# Reading a nanobody interface with ComR

The target is ComR, a helix-turn-helix transcriptional repressor from Pseudovibrio. The site is a mostly helical surface where charged side chains mingle with nonpolar ones.

Target sequence: MSPSRPRGRPRLFDKDEALNTIQRIFWENGYSATSLDQISAETRINRPSLYATFGSKKDMYIKCLEHFAEMMGKRTEAAILSETDISRGLEKVFMQAMEIYRPKASKSDGGPMGCFVTCTAPSEAGADEEIKEVLKMVLDKIDQTMRETVEAAIKDQKVQPKQTAKITGNLLGCLLNGLSLRARSGTSRDELELTAKAGIEQILA

Starting nanobody: QLQLVESGGGLVQAGGSMRLSCAASRNIAKFAMGWHRQAPGKQRELVAKIGKKTARYADSVKGRFTISRDNTKNTVYLQMNSLKVEDTAVYYCAAKEFFRINYYWGQGTQVTVSS

A model of the two together, with the target as the first chain:
Amino acid sequence: MSPSRPRGRPRLFDKDEALNTIQRIFWENGYSATSLDQISAETRINRPSLYATFGSKKDMYIKCLEHFAEMMGKRTEAAILSETDISRGLEKVFMQAMEIYRPKASKSDGGPMGCFVTCTAPSEAGADEEIKEVLKMVLDKIDQTMRETVEAAIKDQKVQPKQTAKITGNLLGCLLNGLSLRARSGTSRDELELTAKAGIEQILA
Amino acid sequence: QLQLVESGGGLVQAGGSMRLSCAASRNIAKFAMGWHRQAPGKQRELVAKIGKKTARYADSVKGRFTISRDNTKNTVYLQMNSLKVEDTAVYYCAAKEFFRINYYWGQGTQVTVSS
């Protein structure tokens, strides 16, 4: 039995739980197709409280994009640092991404497929310069992380790819983004994982 | 930690112009920057924000105010033209590192627009 709330206190909600709910709504439907009324209904937070906490619908979406990108970045860094072999580190990065992009839970409405950022932000970037700027920052961060990983592995003589570290890193970023698109279209996780492993091997060869 | 110091506030007649500056204690290239204001008895509201180069304005100031940043000087500016009595408020500089949740705030500078 939950304790009763004191009389007269302001309504309270968990900001992190609310942001996670908002993120899943945007992830599933996209920015333009999501309404403040839908967000209010699913979070059970009225619109004035949502605005006071998170700002406008665009502010909410940008916060969600940045939050997702930070989480993915931390997981990527952890996976790379956990392995001494670049191929194993990159495989771990891609497998962790596939867990997010194509979860194995068999819920038709249980979660969105593909990367939240790359699957929802591009459709807005043509008309919205602020969203376009955030999308570019996320993509550049991914590419830079891949380039730095490859560069370090070349210096440690662990790989000798045919392309420069810059181009090799760009190819890994493109592979990740392509797998995101394929996940969104319904490609099975097993197929995505096989493609990821083969792609990493081919790019590093 | 990032410290923000506003300057340039003061008294100005309606219709006039004023430029606020916000000096940061270190490099701001990785920060979204902004100006907020709080009038007596009202909630703090966004006035303008700027990412790397893209700016957004509150409807009440659009066309009259311009936010800009100079990353080489670690400074953000708010050019305020065609000032109205309703623009009277304490103006706060704000910064948020991209991909982080932490906000940094200045102490504020008073802007008073007299008729």

All structures and outcomes here come from computational prediction rather than measurement, and real binding may differ. Each design modifies the incumbent, the best design so far, and is compared with it. Numbering runs sequentially along each chain, without an antibody scheme. Residues belong to the nanobody unless marked as the target's.

## The CDR2 and CDR3 loops

Problem: What does K52P do in CDR2?

Solution: It is computed to be strongly unfavorable. K52 makes a backbone hydrogen bond to target E133 and rests against target M137, whereas the mutant has no reliable placement. Proline lacks an amide hydrogen and restricts the backbone, which may disrupt this arrangement.

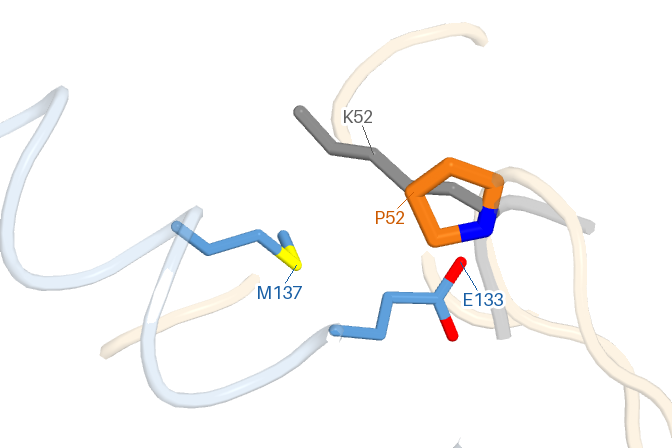
K52P near target E133 and M137, with the old side chain gray, the new one orange and target residues blue. Dashes in these pictures mark polar contacts in a single prediction; some don't hold up in repeat predictions, and the text doesn't count them.

Problem: How does F98Y, which adds a hydroxyl in CDR3, fare?

Solution: This too is computed to be very unfavorable. F98 lies against target M137, but with tyrosine the complex becomes uncertain. A polar group may be costly beside that nonpolar side chain.

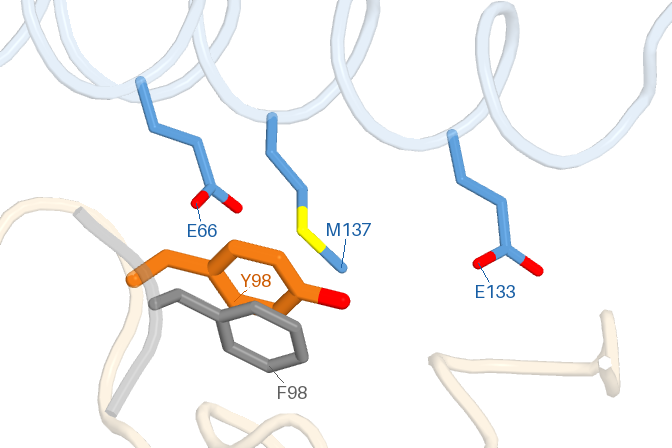
F98Y with target E66, E133 and M137.

Problem: Does exchanging positive side chains in CDR3, through R100K, matter?

Solution: The exchange is computed to be favorable and gives a new incumbent. Both arginine and lysine form a salt bridge with target E70, so the contacts do not explain the gain.

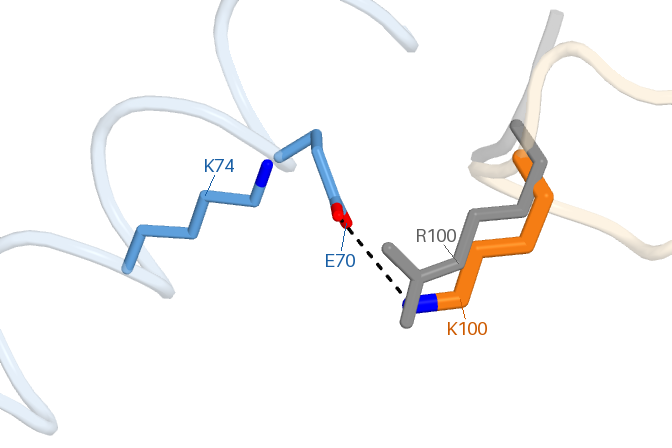
R100K with target E70 and K74.

Problem: What follows from K100Y at the same position?

Solution: The computed effect is strongly unfavorable, and no dependable binding mode emerges. Neutral tyrosine cannot replace lysine's salt bridge to target E70, suggesting that positive charge matters here.

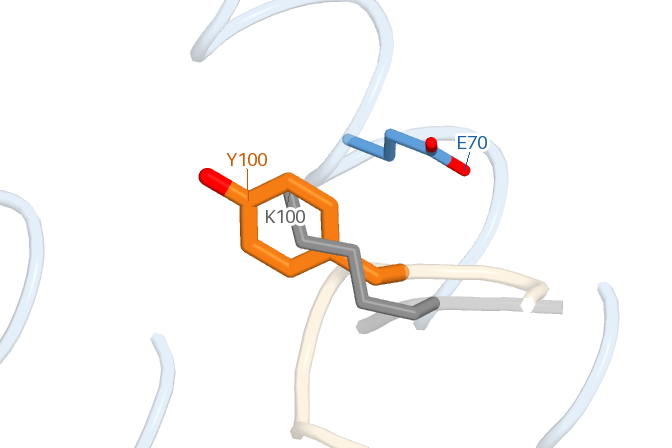
K100Y beside target E70.

## Along CDR2

Problem: What happens when G51R introduces a long side chain?

Solution: The design is computed to be highly unfavorable. G51 only grazes target E133, and the mutant cannot be placed with confidence. Despite the acidic neighbor, arginine may crowd the interface or disturb a backbone shape that glycine allows.

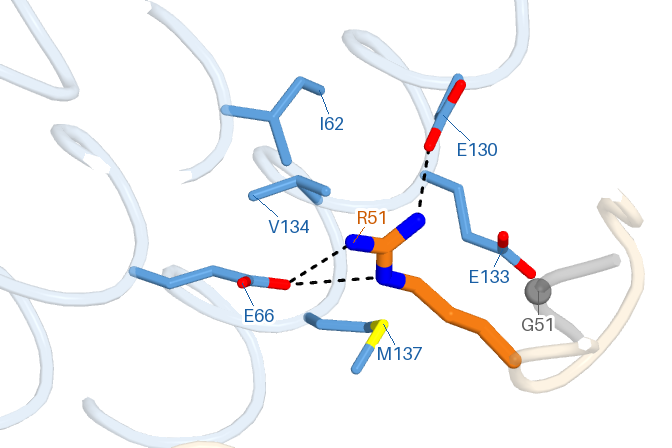
G51R with target residues including E130, E133 and M137.

Problem: How does T54N, a swap of polar residues, compare?

Solution: It is computed to be far less favorable. T54 nestles against target E129 and E130 and hydrogen-bonds to target E133 through both backbone and side chain. Asparagine leaves the docking unresolved, perhaps because it lacks threonine's compact shape, branched next to the backbone.

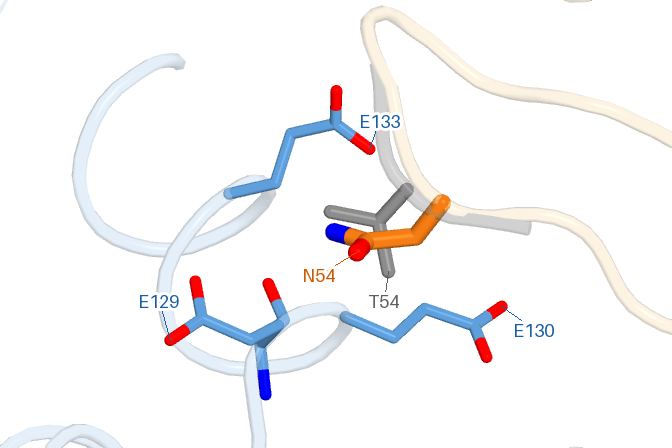
T54N with target E129, E130 and E133.

## Charged and aromatic positions across the loops

Problem: What comes of pairing R56N in CDR2 with F99Y in CDR3?

Solution: Together they are computed to be strongly unfavorable, with no trustworthy complex. In the incumbent, R56 forms salt bridges with target D59 and E130, while F99 contacts target E66, A69, M137, V138 and K141. Lost charge, added ring polarity or both could be responsible.

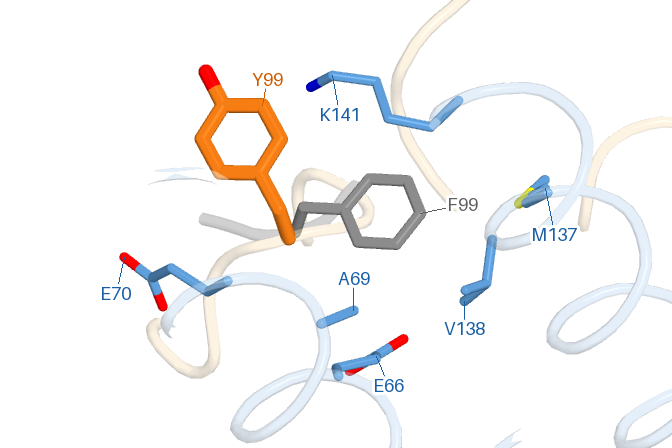
The F99Y mutation with target residues including A69, M137 and V138.

Problem: What about R56H alone?

Solution: The computed result is again very unfavorable, and the placement is uncertain. Arginine sits near the like charge of target K58, but its bridges to target D59 and E130 probably outweigh that repulsion. Histidine is shorter and mostly neutral.

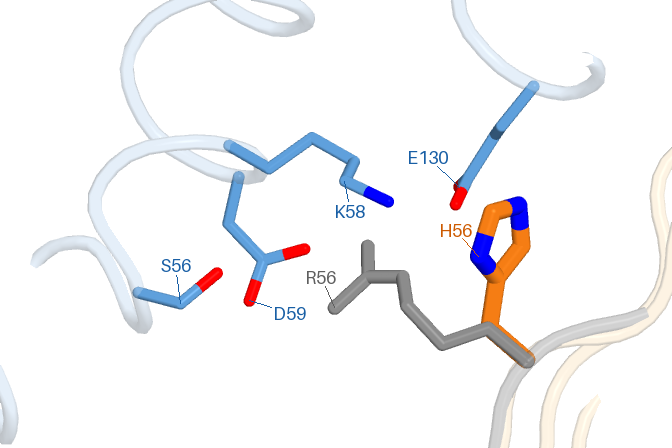
R56H laid onto the earlier design's pose, with target K58, D59 and E130.

Problem: How does CDR3 respond to K96R with N102D?

Solution: The pair is computed to be favorable, and both mutations carry forward. R96 keeps lysine's salt bridge to target E66 and adds contact with target K63. N102 has no steady partner, whereas D102 pairs with target K15.

Elsewhere, R56 settles against target K58, I101 meets target L19, and Y103 hydrogen-bonds to target K63. Better charge matching and packing may both contribute, but neither mutation can be credited alone.

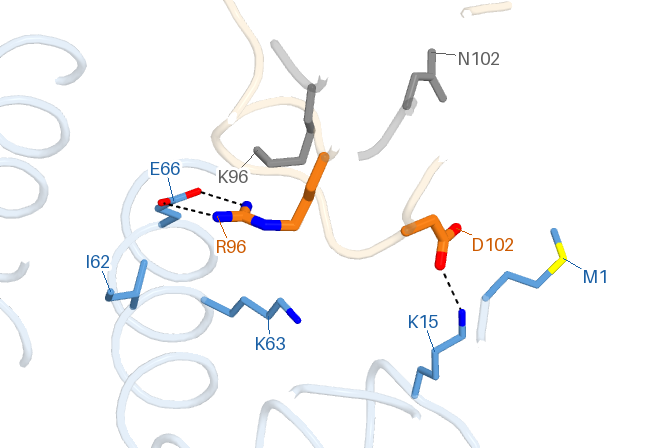
K96R and N102D with target residues including K15, K63 and E66.

Problem: What is the effect of a smaller nonpolar side chain in CDR3, F99V?

Solution: Valine is computed to be highly unfavorable. F99 spans target E66, A69, E70, M137 and K141, with a backbone hydrogen bond to the first. The mutant has no convincing placement, plausibly because valine cannot cover so broad a patch.

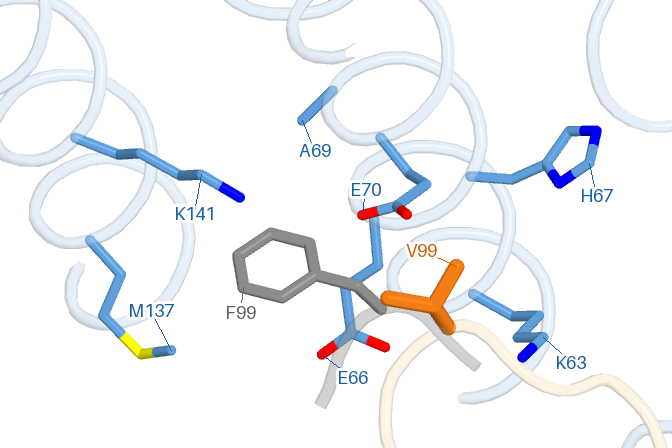
F99V with target residues including E66, A69 and M137.

Problem: Farther along CDR3, what does Y103E change?

Solution: This mutation is computed to be favorable and joins the incumbent. Tyrosine leans on target K63 and hydrogen-bonds to it, while glutamate makes a salt bridge. An opposite charge seems to suit that lysine better than a neutral ring.

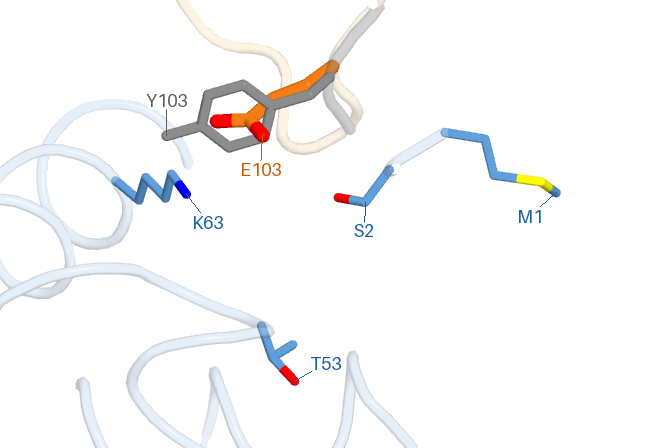
Y103E with target residues including T53 and K63.

## Packing against the helices

Problem: What if T54R and F98K add positive charge to both loops?

Solution: The combination is computed to be strongly unfavorable and leaves the binding mode undefined. It replaces threonine's fit against target E129, E130 and E133, and the ring against target M137. Shape may count for more than charge here, though the two effects cannot be separated.

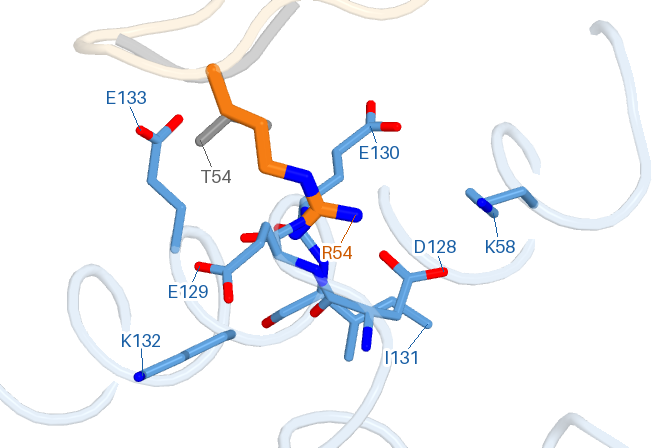
T54R laid onto the earlier design's pose, with target residues including E129, E130 and E133.

Problem: How do T54V in CDR2 and I101M in CDR3 fare together?

Solution: Computed to be favorable, this design becomes the incumbent. V54 gives up the side-chain hydrogen bond to target E133 but keeps the backbone one, and packs against that residue as well as target E129 and E130. Valine's resemblance to threonine in shape probably preserves the fit.

I101 touches target K15, L19 and H67, whereas the more flexible M101 touches target L19 and K63. Either mutation could supply the gain.

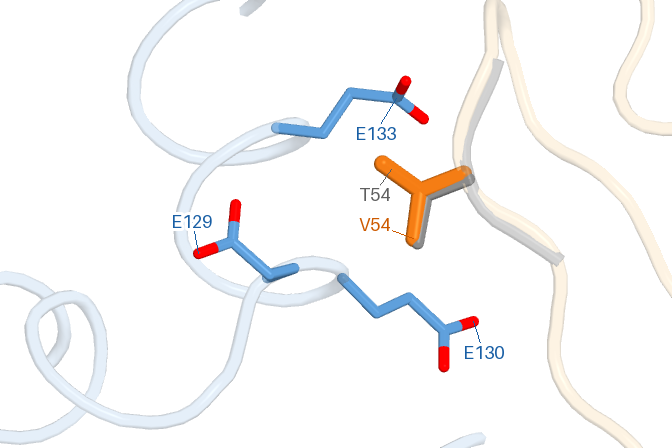
The T54V mutation with target E129, E130 and E133.

Problem: What results from K53V in CDR2 plus F99M in CDR3?

Solution: The computed outcome is very unfavorable. Position 53 keeps its backbone hydrogen bond to target E133, as does position 99 to target E66. M99 still meets target A69, M137 and V138 but loses the ring's packing against target E66, E70 and K141.

R96 also loses contact with target K63, and K100 its bridge to target E70. This suggests a looser CDR3, although K53V may share responsibility.

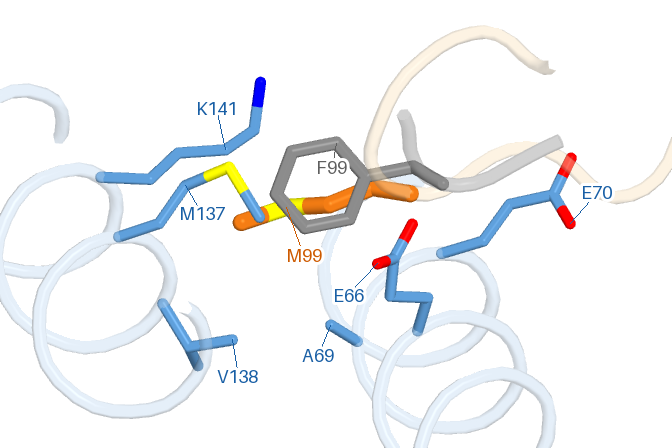
The F99M mutation with target E66, A69, E70, M137, V138 and K141.

Problem: Where does the reversal V54T, combined with F99Y, lead?

Solution: It is computed to be unfavorable, so the incumbent stays. T54 regains its side-chain hydrogen bond to target E133. Y99 bonds to the backbone of target M137 but loses contact with target V138, while M101 gains contact with target F54. The new hydrogen bonds may not repay the cost of taking hydroxyls out of water, but neither mutation is isolated.

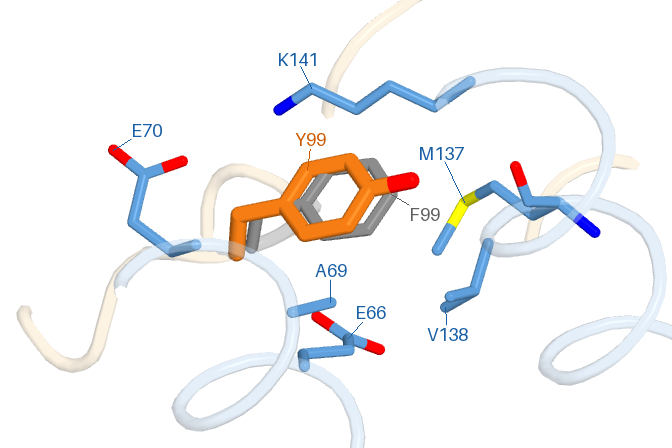
The F99Y mutation with target residues including M137, V138 and K141.

## CDR3 around target K63

Problem: Does shortening an acidic side chain, E103D, make a difference?

Solution: The change is computed to be roughly neutral, and E103 is retained. Glutamate forms a salt bridge with target K63, which aspartate scarcely reaches. The contacts do not explain why this costs so little.

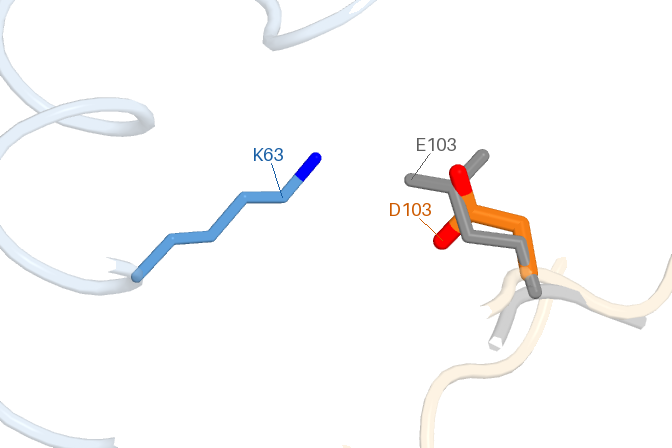
E103D beside target K63.

Problem: What do R96Q and F98I do together?

Solution: They are computed to be strongly unfavorable. Q96 hydrogen-bonds to target K63 but lacks arginine's salt bridge to target E66. I98, like phenylalanine, contacts target M137. F99 and K100 both lose their contacts with target E70, so the altered charge, shape or both may unsettle the loop.

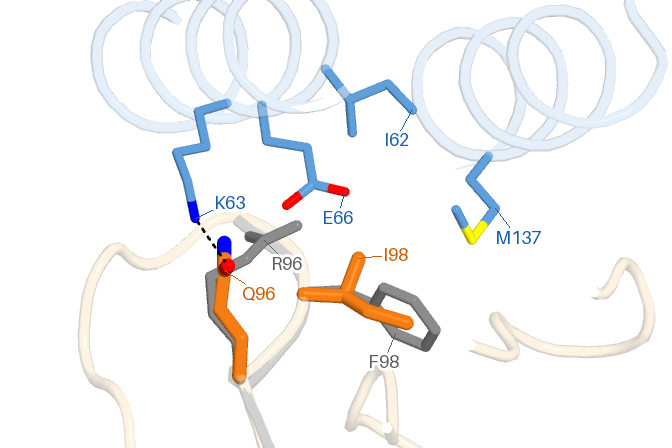
R96Q and F98I with target I62, K63, E66 and M137.

## The whole interface

The best design carries T54V, K96R, R100K, I101M, N102D and Y103E. It is computed to be far more favorable than the start, with a confidently predicted interface.

Final nanobody: QLQLVESGGGLVQAGGSMRLSCAASRNIAKFAMGWHRQAPGKQRELVAKIGKKVARYADSVKGRFTISRDNTKNTVYLQMNSLKVEDTAVYYCAAREFFKMDEYWGQGTQVTVSS

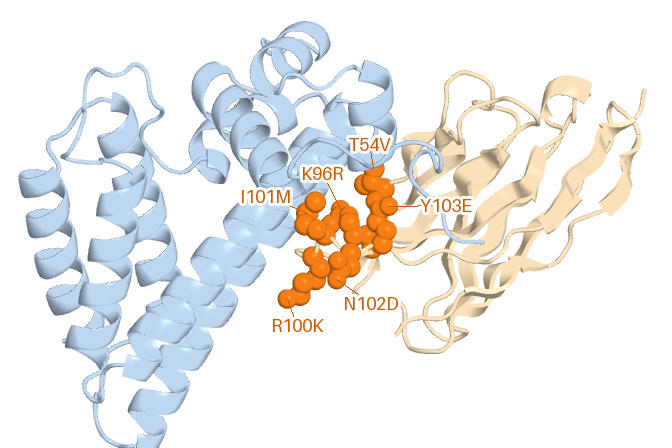
The final complex, with the target pale blue, the nanobody pale orange and side chains that differ from the start as orange spheres.

The predictions favor positive side chains facing the target's acids: K49 and R56 toward target D59 and E130, R96 toward target E66, and K100 toward target E70. They also favor an acid at position 103, near target K63. The case for D102 is weaker, since it is never tested alone and its salt bridge is not among the final contacts.

For packing, they favor phenylalanines at 98 and 99 around target M137, a compact branched residue at 54, and a nonpolar one at 101 against target L19. Backbone hydrogen bonds tie positions 52 to 54 to target E133, while framework Q43 and L46 bond to target P48 and Y51.

The predictions argue against arginine at 51, proline at 52, and removing positive charge at 56, 100 and possibly 96. They also discourage shrinking either phenylalanine or making it more polar, although much of that evidence comes from paired mutations.